Fitting a nanobody to the surface of a malyl-CoA lyase

The surface covered by this nanobody consisted of a short strand, a helix and the adjoining loops of L-malyl-CoA/beta-methylmalyl-CoA lyase from unclassified Alphaproteobacteria. Nothing was tested at the bench: all structures and all effects on binding were computed predictions.

Target sequence: MSFFNVKQTKTRLNRSELAVPGSSPDFFEKAAKSNTDVIFLDLEDSVAPDDKEKARTNIIKALNEINFGNKVISVRINGLDTHYMYRDVVDILEQGGERLDLIMIPKVGTDKDVYAVDMLVTQIEDKIKKKKK

Starting nanobody sequence: QVQLQESGGGLVQAGGSLRLSCAASGSTPTPDFMDWDRQAPGKQRELVATINTKGQSLYADSVKGRFTISRDNAKNTVYLQMNSLKPEDTAVYYCNAWVKDSNGKITDYWGQGTQVTVSS

Modelled complex:
């Protein structure tokens, strides 16, 4: 069981939201200073395939270095049908998971897709706990 | 001193389109970001879209796919093309410019707003 919330992207909260492409890092600090309640850092639809790995690095840096205050910070990972997904989950959580509130899975067909990501998250969180002394 | 003047607002039927413009005047550097915000009656002002000097843009989720922000850096002018308008888009739309100095300090400037009303 994961401590992070894992959601499908089709669900929306009654809160103001701002999506920021991971490939456009100069917007991360501006988003942090905006009056929005929720920031989505995107690795998926707004990021070109050749930029997806750089975008992951940009997001990890932002999670560690930018003060997002009380905002809800979500990362939208690439889909389970891509080779980017497992690295999106592993690297983001291991290197930036302390600040992150949510992982968003793009348009998925079944609850098994959510379960698969949740199991990965759980294993990573368990590993992190074993390293703490 | 920067002054911002919005134009292009008005009354339009649902499904229609409007194009907003905002021109910055005065002696100022090119803004690092130019925004459109909106405030509906009884609601807090919210960011609609922002654009940087490279032409990269962000949108509020409620307008993504329907609105397009663009800018002309030479004219210090920002535009908002609003398509497929809904009654929920009814609001006063404000232009906002952000200028970052060499120390990283950000100063922002606001226009007076232009009313957009979308009838059903």
């Amino acid at each position: 069981m994961s401590f992070f919330n894992v959601k499908q992207t089709k669900t929306r909260l009654n809160r103001s939201e701002l999506a920021v492409p991971g490939s456009s890092p100069d917007f991360f600090e501006k988003a942090a200073k905006s009056n929005t309640d929720v920031i989505f850092l995107d690795l998926e639809d707004s990021v070109a395939p050749d930029d997806k790995e750089k975008a992951r690095t940009n997001i990890i840096k932002a999670l560690n270095e930018i003060n997002f205050g009380n905002k809800v910070i979500s990362v939208r990972i690439n889909g389970l049908d891509t080779h980017y997904m497992y690295r999106d989950v592993v690297d983001i959580l291991e290197q930036g998971g302390e600040r992150l509130d949510l992982i968003m899975i793009p348009k998925v067909g079944t609850d098994k897709d959510v379960y698969a990501v949740d199991m990965l998250v759980t294993q990573i969180e368990d590993k992190i706990k074993k390293k703490k002394k | 001193q920067v002054q911002l003047q919005e134009s292009g607002g008005g009354l339009v039927q649902a499904g229609g389109s409007l194009r907003l413009s905002c021109a910055a005047s005065g002696s100022t550097p090119t803004p690092d970001f130019m925004d459109w915000d909106r405030q509906a009656p009884g609601k807090q002002r919210e960011l609609v879209a922002t654009i940087n000097t490279k032409g990269q843009s962000l949108y509020a989720d409620s307008v993504k796919g329907r609105f397009t922000i663009s800018r002309d850096n030479a004219k210090n002018t920002v535009y908002l093309q609003m398509n497929s308008l809904k009654p929920e888009d009814t609001a006063v739309y404000y232009c906002n410019a952000w200028v970052k100095d060499s120390n990283g300090k950000i100063t922002d400037y606001w226009g007076q707003g232009t009313q957009v009303t979308v009838s059903s």

Residues were numbered sequentially along each chain, without an antibody numbering scheme. On the target, L18, V20 and P21 of the strand formed a nonpolar patch with F27 of the helix. Around it lay the acidic E17, D26 and E29 and the basic K30 and K33.

In the starting binder, L58 of CDR2 covered this patch, and framework residue L47 rested on target L18. Binder F33 in CDR1 and T50 in CDR2 both lay against target F27 and K30, while W98 and I106 of CDR3 met target K30 and K33, respectively. Binder D35 formed a salt bridge with target K30, binder N52 made a hydrogen bond to target D26, and binder D61 sat near the like charge of target E17. Each step began from the current lead, the best design up to that point, and was judged against it.

The first step, L58I in CDR2, was predicted to be beneficial. Leucine had touched target L18, V20, P21 and F27, and isoleucine kept all of these except L18. The contacts alone did not explain the gain, although a side chain that branches closer to the backbone may have fitted the patch more comfortably. The edit was carried forward, and this variant became the current lead.

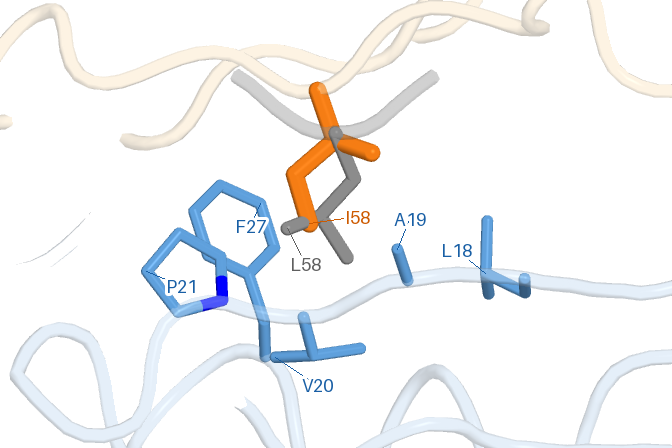
Binder edit L58I, with the old side chain in gray, the new one in orange, and target L18, A19, V20, P21 and F27 in blue. The close-ups each come from a single predicted structure, whose polar contacts are dashed; only those that persist from model to model count as bonds in the text.

N52K, also in CDR2, was predicted to be neutral. Lysine replaced the hydrogen bond to target D26 with a salt bridge and remained against F27. Elsewhere, binder Q56 gained a hydrogen bond to target S24 and binder D61 a backbone hydrogen bond to target E17, while binder I106 left target K33. An exposed salt bridge can cost about as much in lost hydration and flexibility as it returns, which may have happened here. Asparagine stayed.

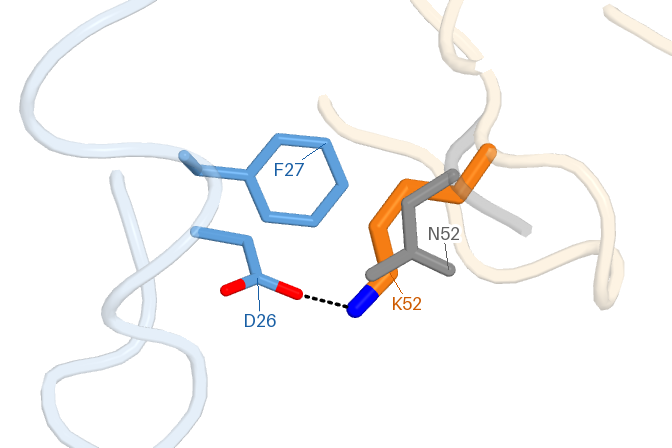
Binder edit N52K beside target D26 and F27.

The next step made T50M in CDR2, which was predicted to be tolerated, with no clear gain. Methionine lay against target F27 and K30 just as threonine had, and binder N96 picked up a hydrogen bond to K30. The longer side chain found no new partner, which may be why it added so little. The current lead was unchanged.

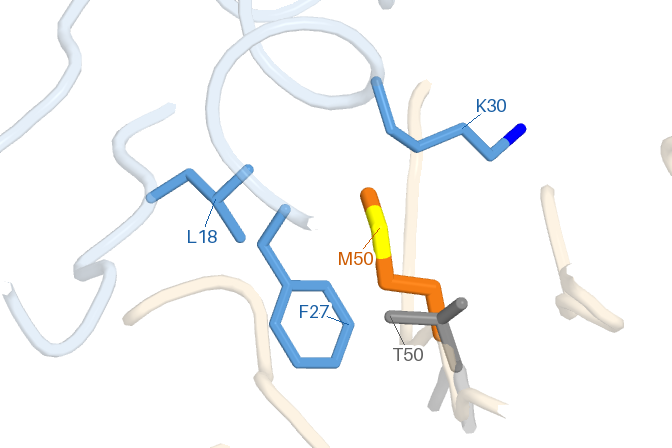
Binder edit T50M with target L18, F27 and K30.

Together, F33R in CDR1 and I106L in CDR3 were predicted to be severely damaging. In the current lead, binder F33 lay across target D26, F27 and K30, and binder I106 touched target K33. The variant could not be placed reliably on the target, so its contacts were unknown. A positive charge between an aromatic ring and a lysine was a plausible liability, but the effects of the two edits could not be separated.

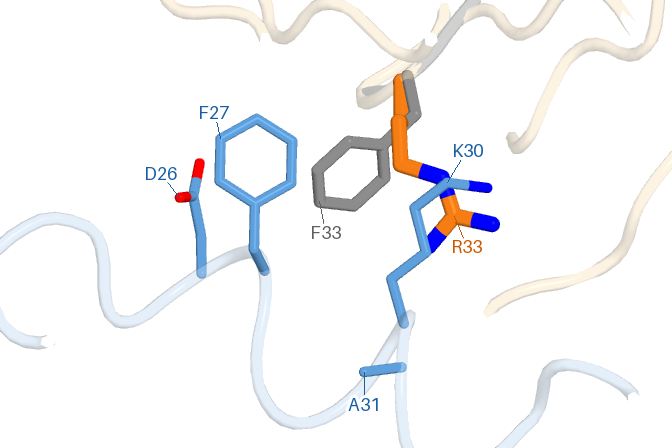
Binder edit F33R, overlaid on the earlier design's pose, with target D26, F27, K30 and A31.

On its own, F33K was predicted to be deleterious. No dependable binding geometry emerged, but this time the loss belonged to position 33 alone. Although lysine might in principle have paired with target D26, the result suggested that nonpolar contact with F27, or keeping positive charge away from K30, mattered more. Phenylalanine was retained.

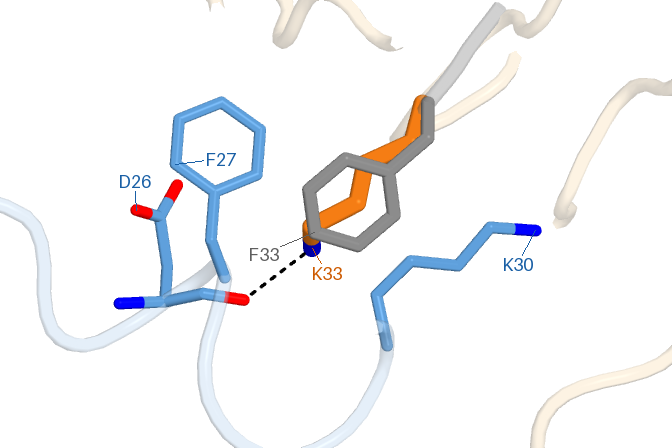
Binder edit F33K near target D26, F27 and K30.

A step combining D35K in CDR1 with N96D in CDR3 was predicted to be strongly deleterious. Binder D35 had been paired with target K30, whereas N96 had no consistent partner on the target. The arrangement of the new complex was uncertain. Reversing the charge at position 35 could have turned attraction into repulsion, though the new aspartate at 96 may also have contributed. Both edits were dropped.

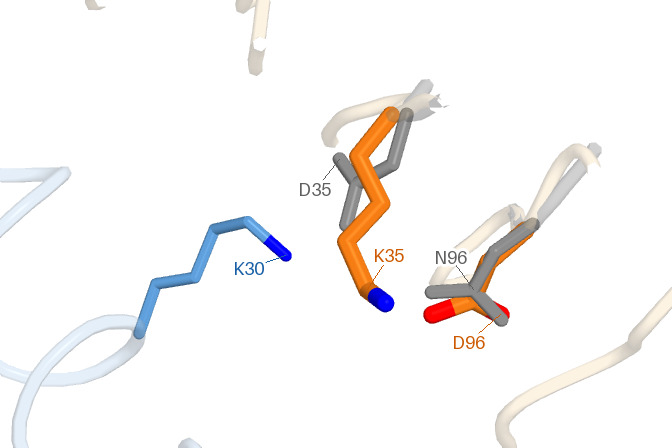
Binder edits D35K and N96D, superimposed on the earlier design's pose, with target K30.

D35W with I106W was predicted to be highly damaging. These edits replaced the binder's partners for target K30 and K33 with the largest of the side chains, and the variant had no well-defined position on the target. Crowding along the helix and loss of the salt bridge were both reasonable explanations, but neither could be singled out.

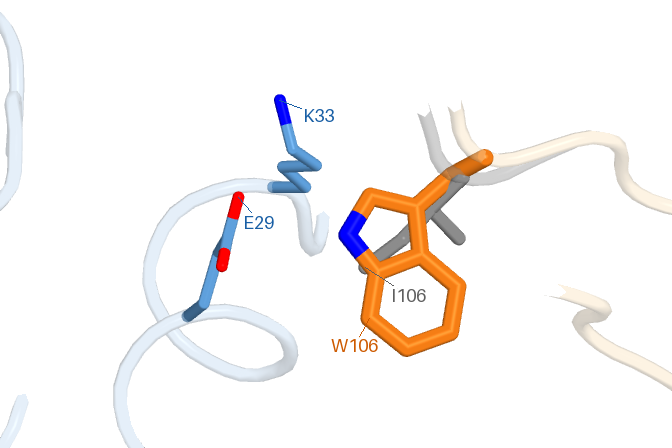
Binder edit I106W, laid over the earlier design's pose, with target E29 and K33.

The single edit N52Y was predicted to be severely deleterious. Asparagine had offered a compact amide to target D26 while resting on F27. Tyrosine can also donate a hydrogen bond, but it does so from the far end of a rigid ring. It probably could not serve the same role in that space, although the modelled complex was too uncertain to show this.

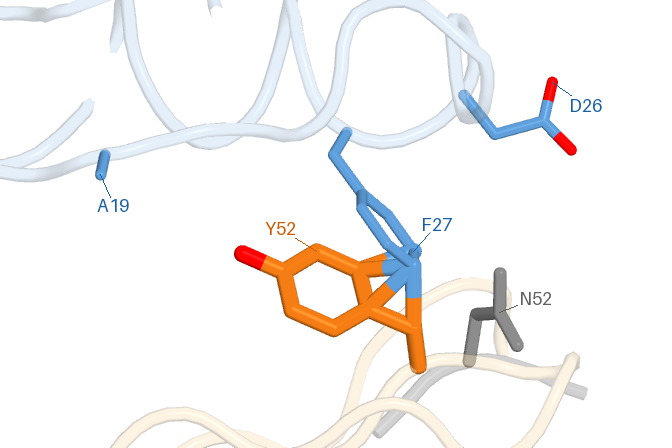
Binder edit N52Y with target A19, D26 and F27.

Q56I, in CDR2, was predicted to be neutral. Both glutamine and isoleucine leaned on target F27. Making this contact more hydrophobic brought no evident reward, perhaps because position 56 lay at the partly solvated rim of the patch. The current lead kept its glutamine.

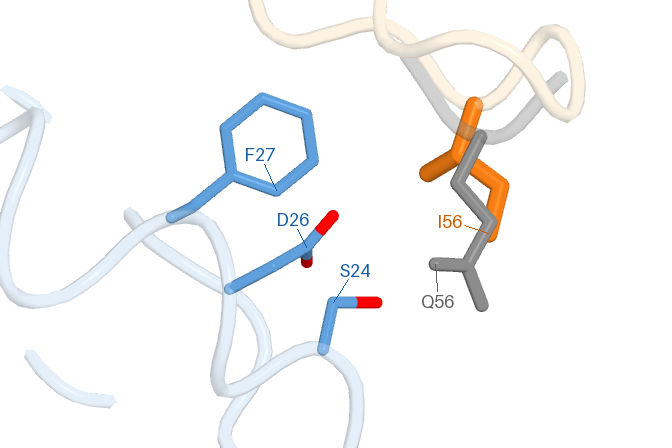
Binder edit Q56I beside target S24, D26 and F27.

The following step, N52T, was predicted to be very damaging. Threonine is small and polar like asparagine, yet the contacts with target D26 and F27 gave way to an unresolved interface. Its hydroxyl may have been too close to the backbone to reach D26. Taken with the lysine and tyrosine variants, this suggested that position 52 needed an unbulky hydrogen bond donor with enough reach.

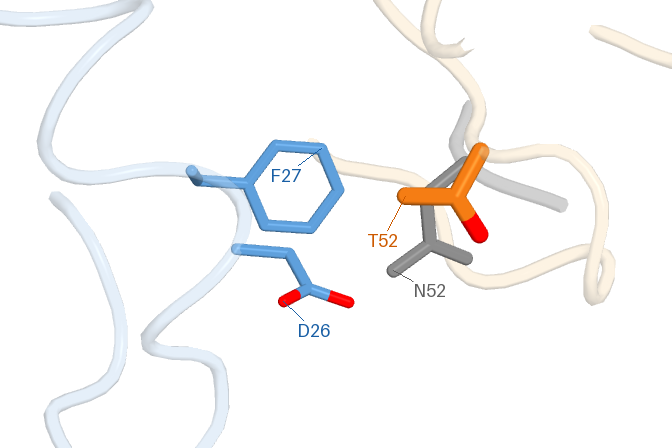
Binder edit N52T next to target D26 and F27.

When N52R was paired with W98Y in CDR3, the combination was predicted to be strongly deleterious. It altered both the partner of target D26 and the large ring that had covered target K30 and K33, and no trustworthy contacts could be read from the result. Arginine's broad tip might have fitted less well than lysine's, or tyrosine might have covered the target lysines poorly. The step did not distinguish these possibilities.

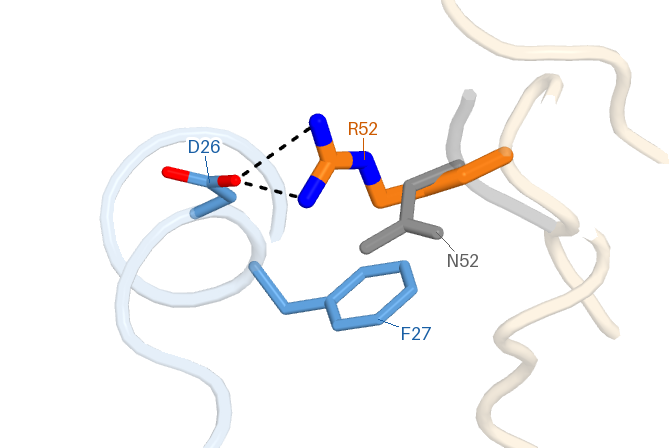
Binder edit N52R with target D26 and F27.

I58Q and N96S, made together, were predicted to be damaging. Binder I58 had sat on target V20, P21 and F27, while N96 had made no lasting contact, and the variant's placement was unclear. A polar amide on the nonpolar patch seemed the likelier cause, although N96S was not tested alone.

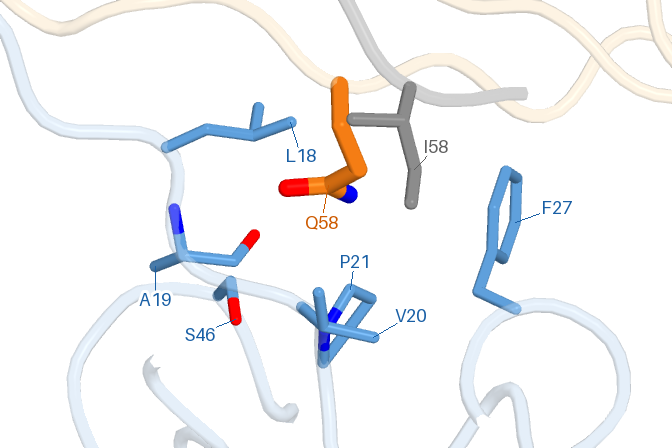
Binder edit I58Q among target L18, A19, V20, P21 and F27.

At the same position, I58W was predicted to be highly deleterious. Tryptophan offered ample nonpolar surface for target V20, P21 and F27, but the binder no longer settled into a clear orientation. Hydrophobicity was apparently insufficient, and the site seemed to call for the size and shape of a modest aliphatic side chain. Isoleucine remained.

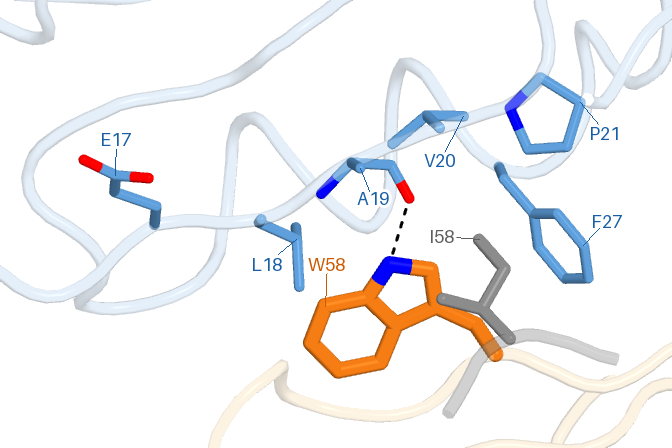
Binder edit I58W with target strand residues E17 to P21 and helix residue F27.

The pair F33Y and I106P was predicted to be deleterious. Tyrosine added a hydroxyl to the ring that had touched target D26, F27 and K30, and proline constrained the CDR3 backbone where it had met K33. Either could have disturbed the fit, and the new contacts could not be assigned. The current lead still differed from the start only by L58I.

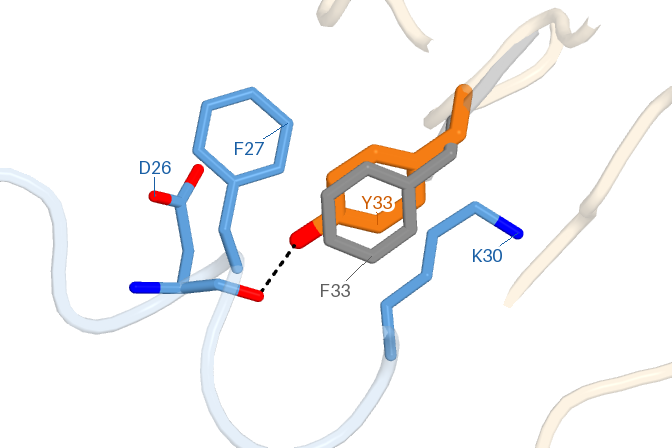
Binder edit F33Y near target D26, F27 and K30.

The pair D35S and Q56E was predicted to be advantageous. Serine replaced the salt bridge to target K30 with a hydrogen bond, and glutamate stayed against target F27 despite the nearby negative charge of D26. In the framework, binder L47 gained contact with target S34, and binder D61 settled against target E17 with a hydrogen bond between their backbones. Meanwhile, binder F33 lost contact with target K30, and binder I106 with target K33.

The local charges did not explain this gain. The scattered changes suggested that the binder had shifted to engage its framework more closely, but neither edit could be credited separately. Both were carried forward into the current lead.

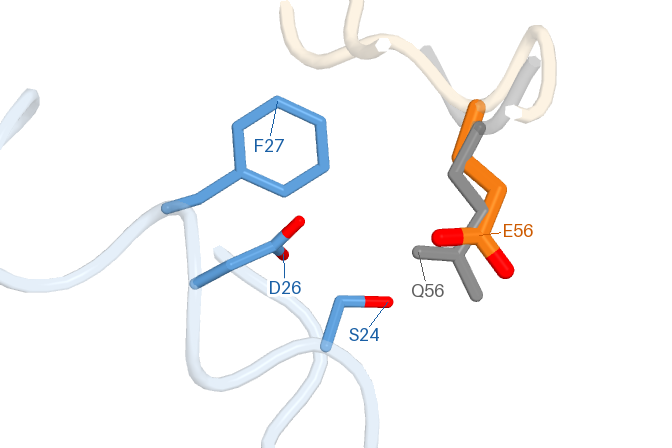
Binder edit Q56E with target S24, D26 and F27.

On this background, F33Y with S57V in CDR2 was predicted to be severely damaging. Binder F33 had rested on target D26 and F27, whereas S57 had only grazed F27. The variant yielded no reliable model of the complex. Tyrosine at 33 had now appeared in two unfavorable pairs, consistent with a cost for burying its hydroxyl, but valine could also have upset CDR2. Neither edit was kept.

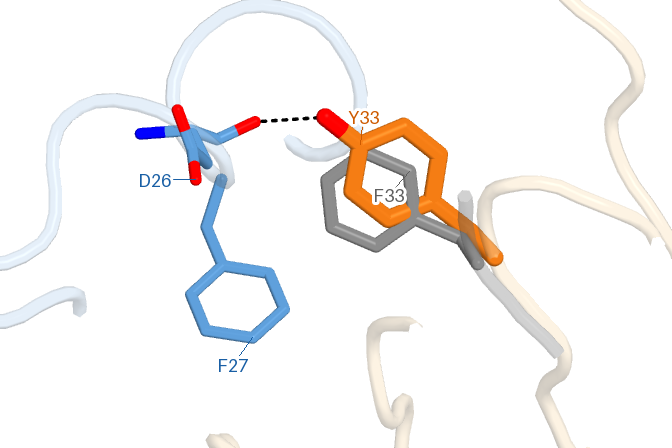
Binder edit F33Y beside target D26 and F27.

F33L, made alone, was predicted to be beneficial. Where phenylalanine had touched target D26 and F27, leucine touched F27 and K30. Binder L47 also reached target K30 as binder T50 withdrew from it, and binder E56 gained a hydrogen bond to target S24. The smaller side chain may have preserved the nonpolar contact while letting its neighbors settle around the helix. The edit was kept.

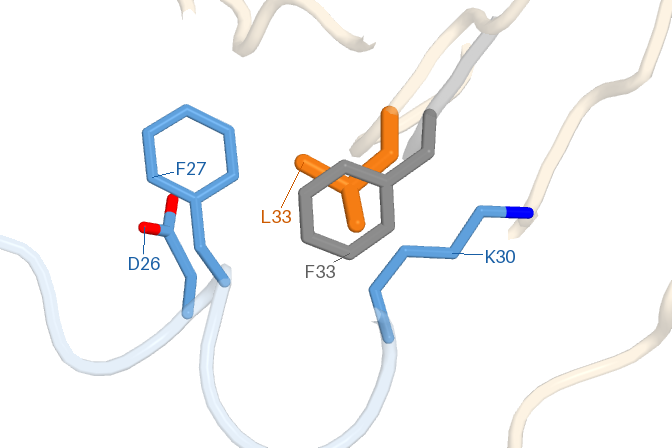
Binder edit F33L with target D26, F27 and K30.

The best design overall thus carried F33L, D35S, Q56E and L58I. It was predicted to be a far better binder than the starting nanobody, and its interface was modelled with confidence.

Final nanobody sequence: QVQLQESGGGLVQAGGSLRLSCAASGSTPTPDLMSWDRQAPGKQRELVATINTKGESIYADSVKGRFTISRDNAKNTVYLQMNSLKPEDTAVYYCNAWVKDSNGKITDYWGQGTQVTVSS

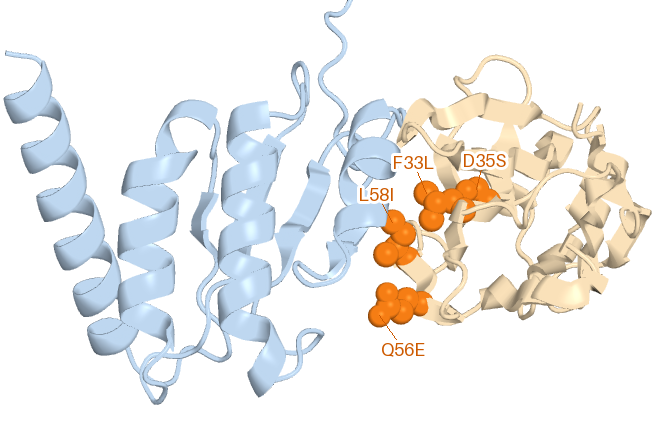
The whole final complex, with the target in pale blue, the binder in pale orange and the side chains that differ from the start as orange spheres.

Taken together, the predictions favored a binder that surrounded target F27 with side chains of moderate size. Isoleucine at binder position 58 joined F27 to target L18 and V20 in the final complex, and leucine at 33 spanned target F27 and K30. Binder T50 and L47 supported this core, while W98 covered target E29, K30 and K33. The framework added hydrogen bonds involving backbone atoms, from R45 to target N35 and from D61 to target E17, although no edit tested them.

Among the polar positions, the predictions favored a donor at binder position 52 that could reach target D26, with asparagine sufficient and lysine tolerated. Serine at 35 and glutamate at 56 were favored as a pair, the glutamate ultimately bonding to target S24. Target K30 did not need a salt bridge, and ended with nonpolar neighbors and a hydrogen bond from binder N96. The clearest choices to avoid were lysine at 33, tyrosine or threonine at 52, and tryptophan at 58. Arginine or tyrosine at 33, lysine or tryptophan at 35, arginine at 52 and glutamine at 58 were also suspect, but had been tried only alongside other edits.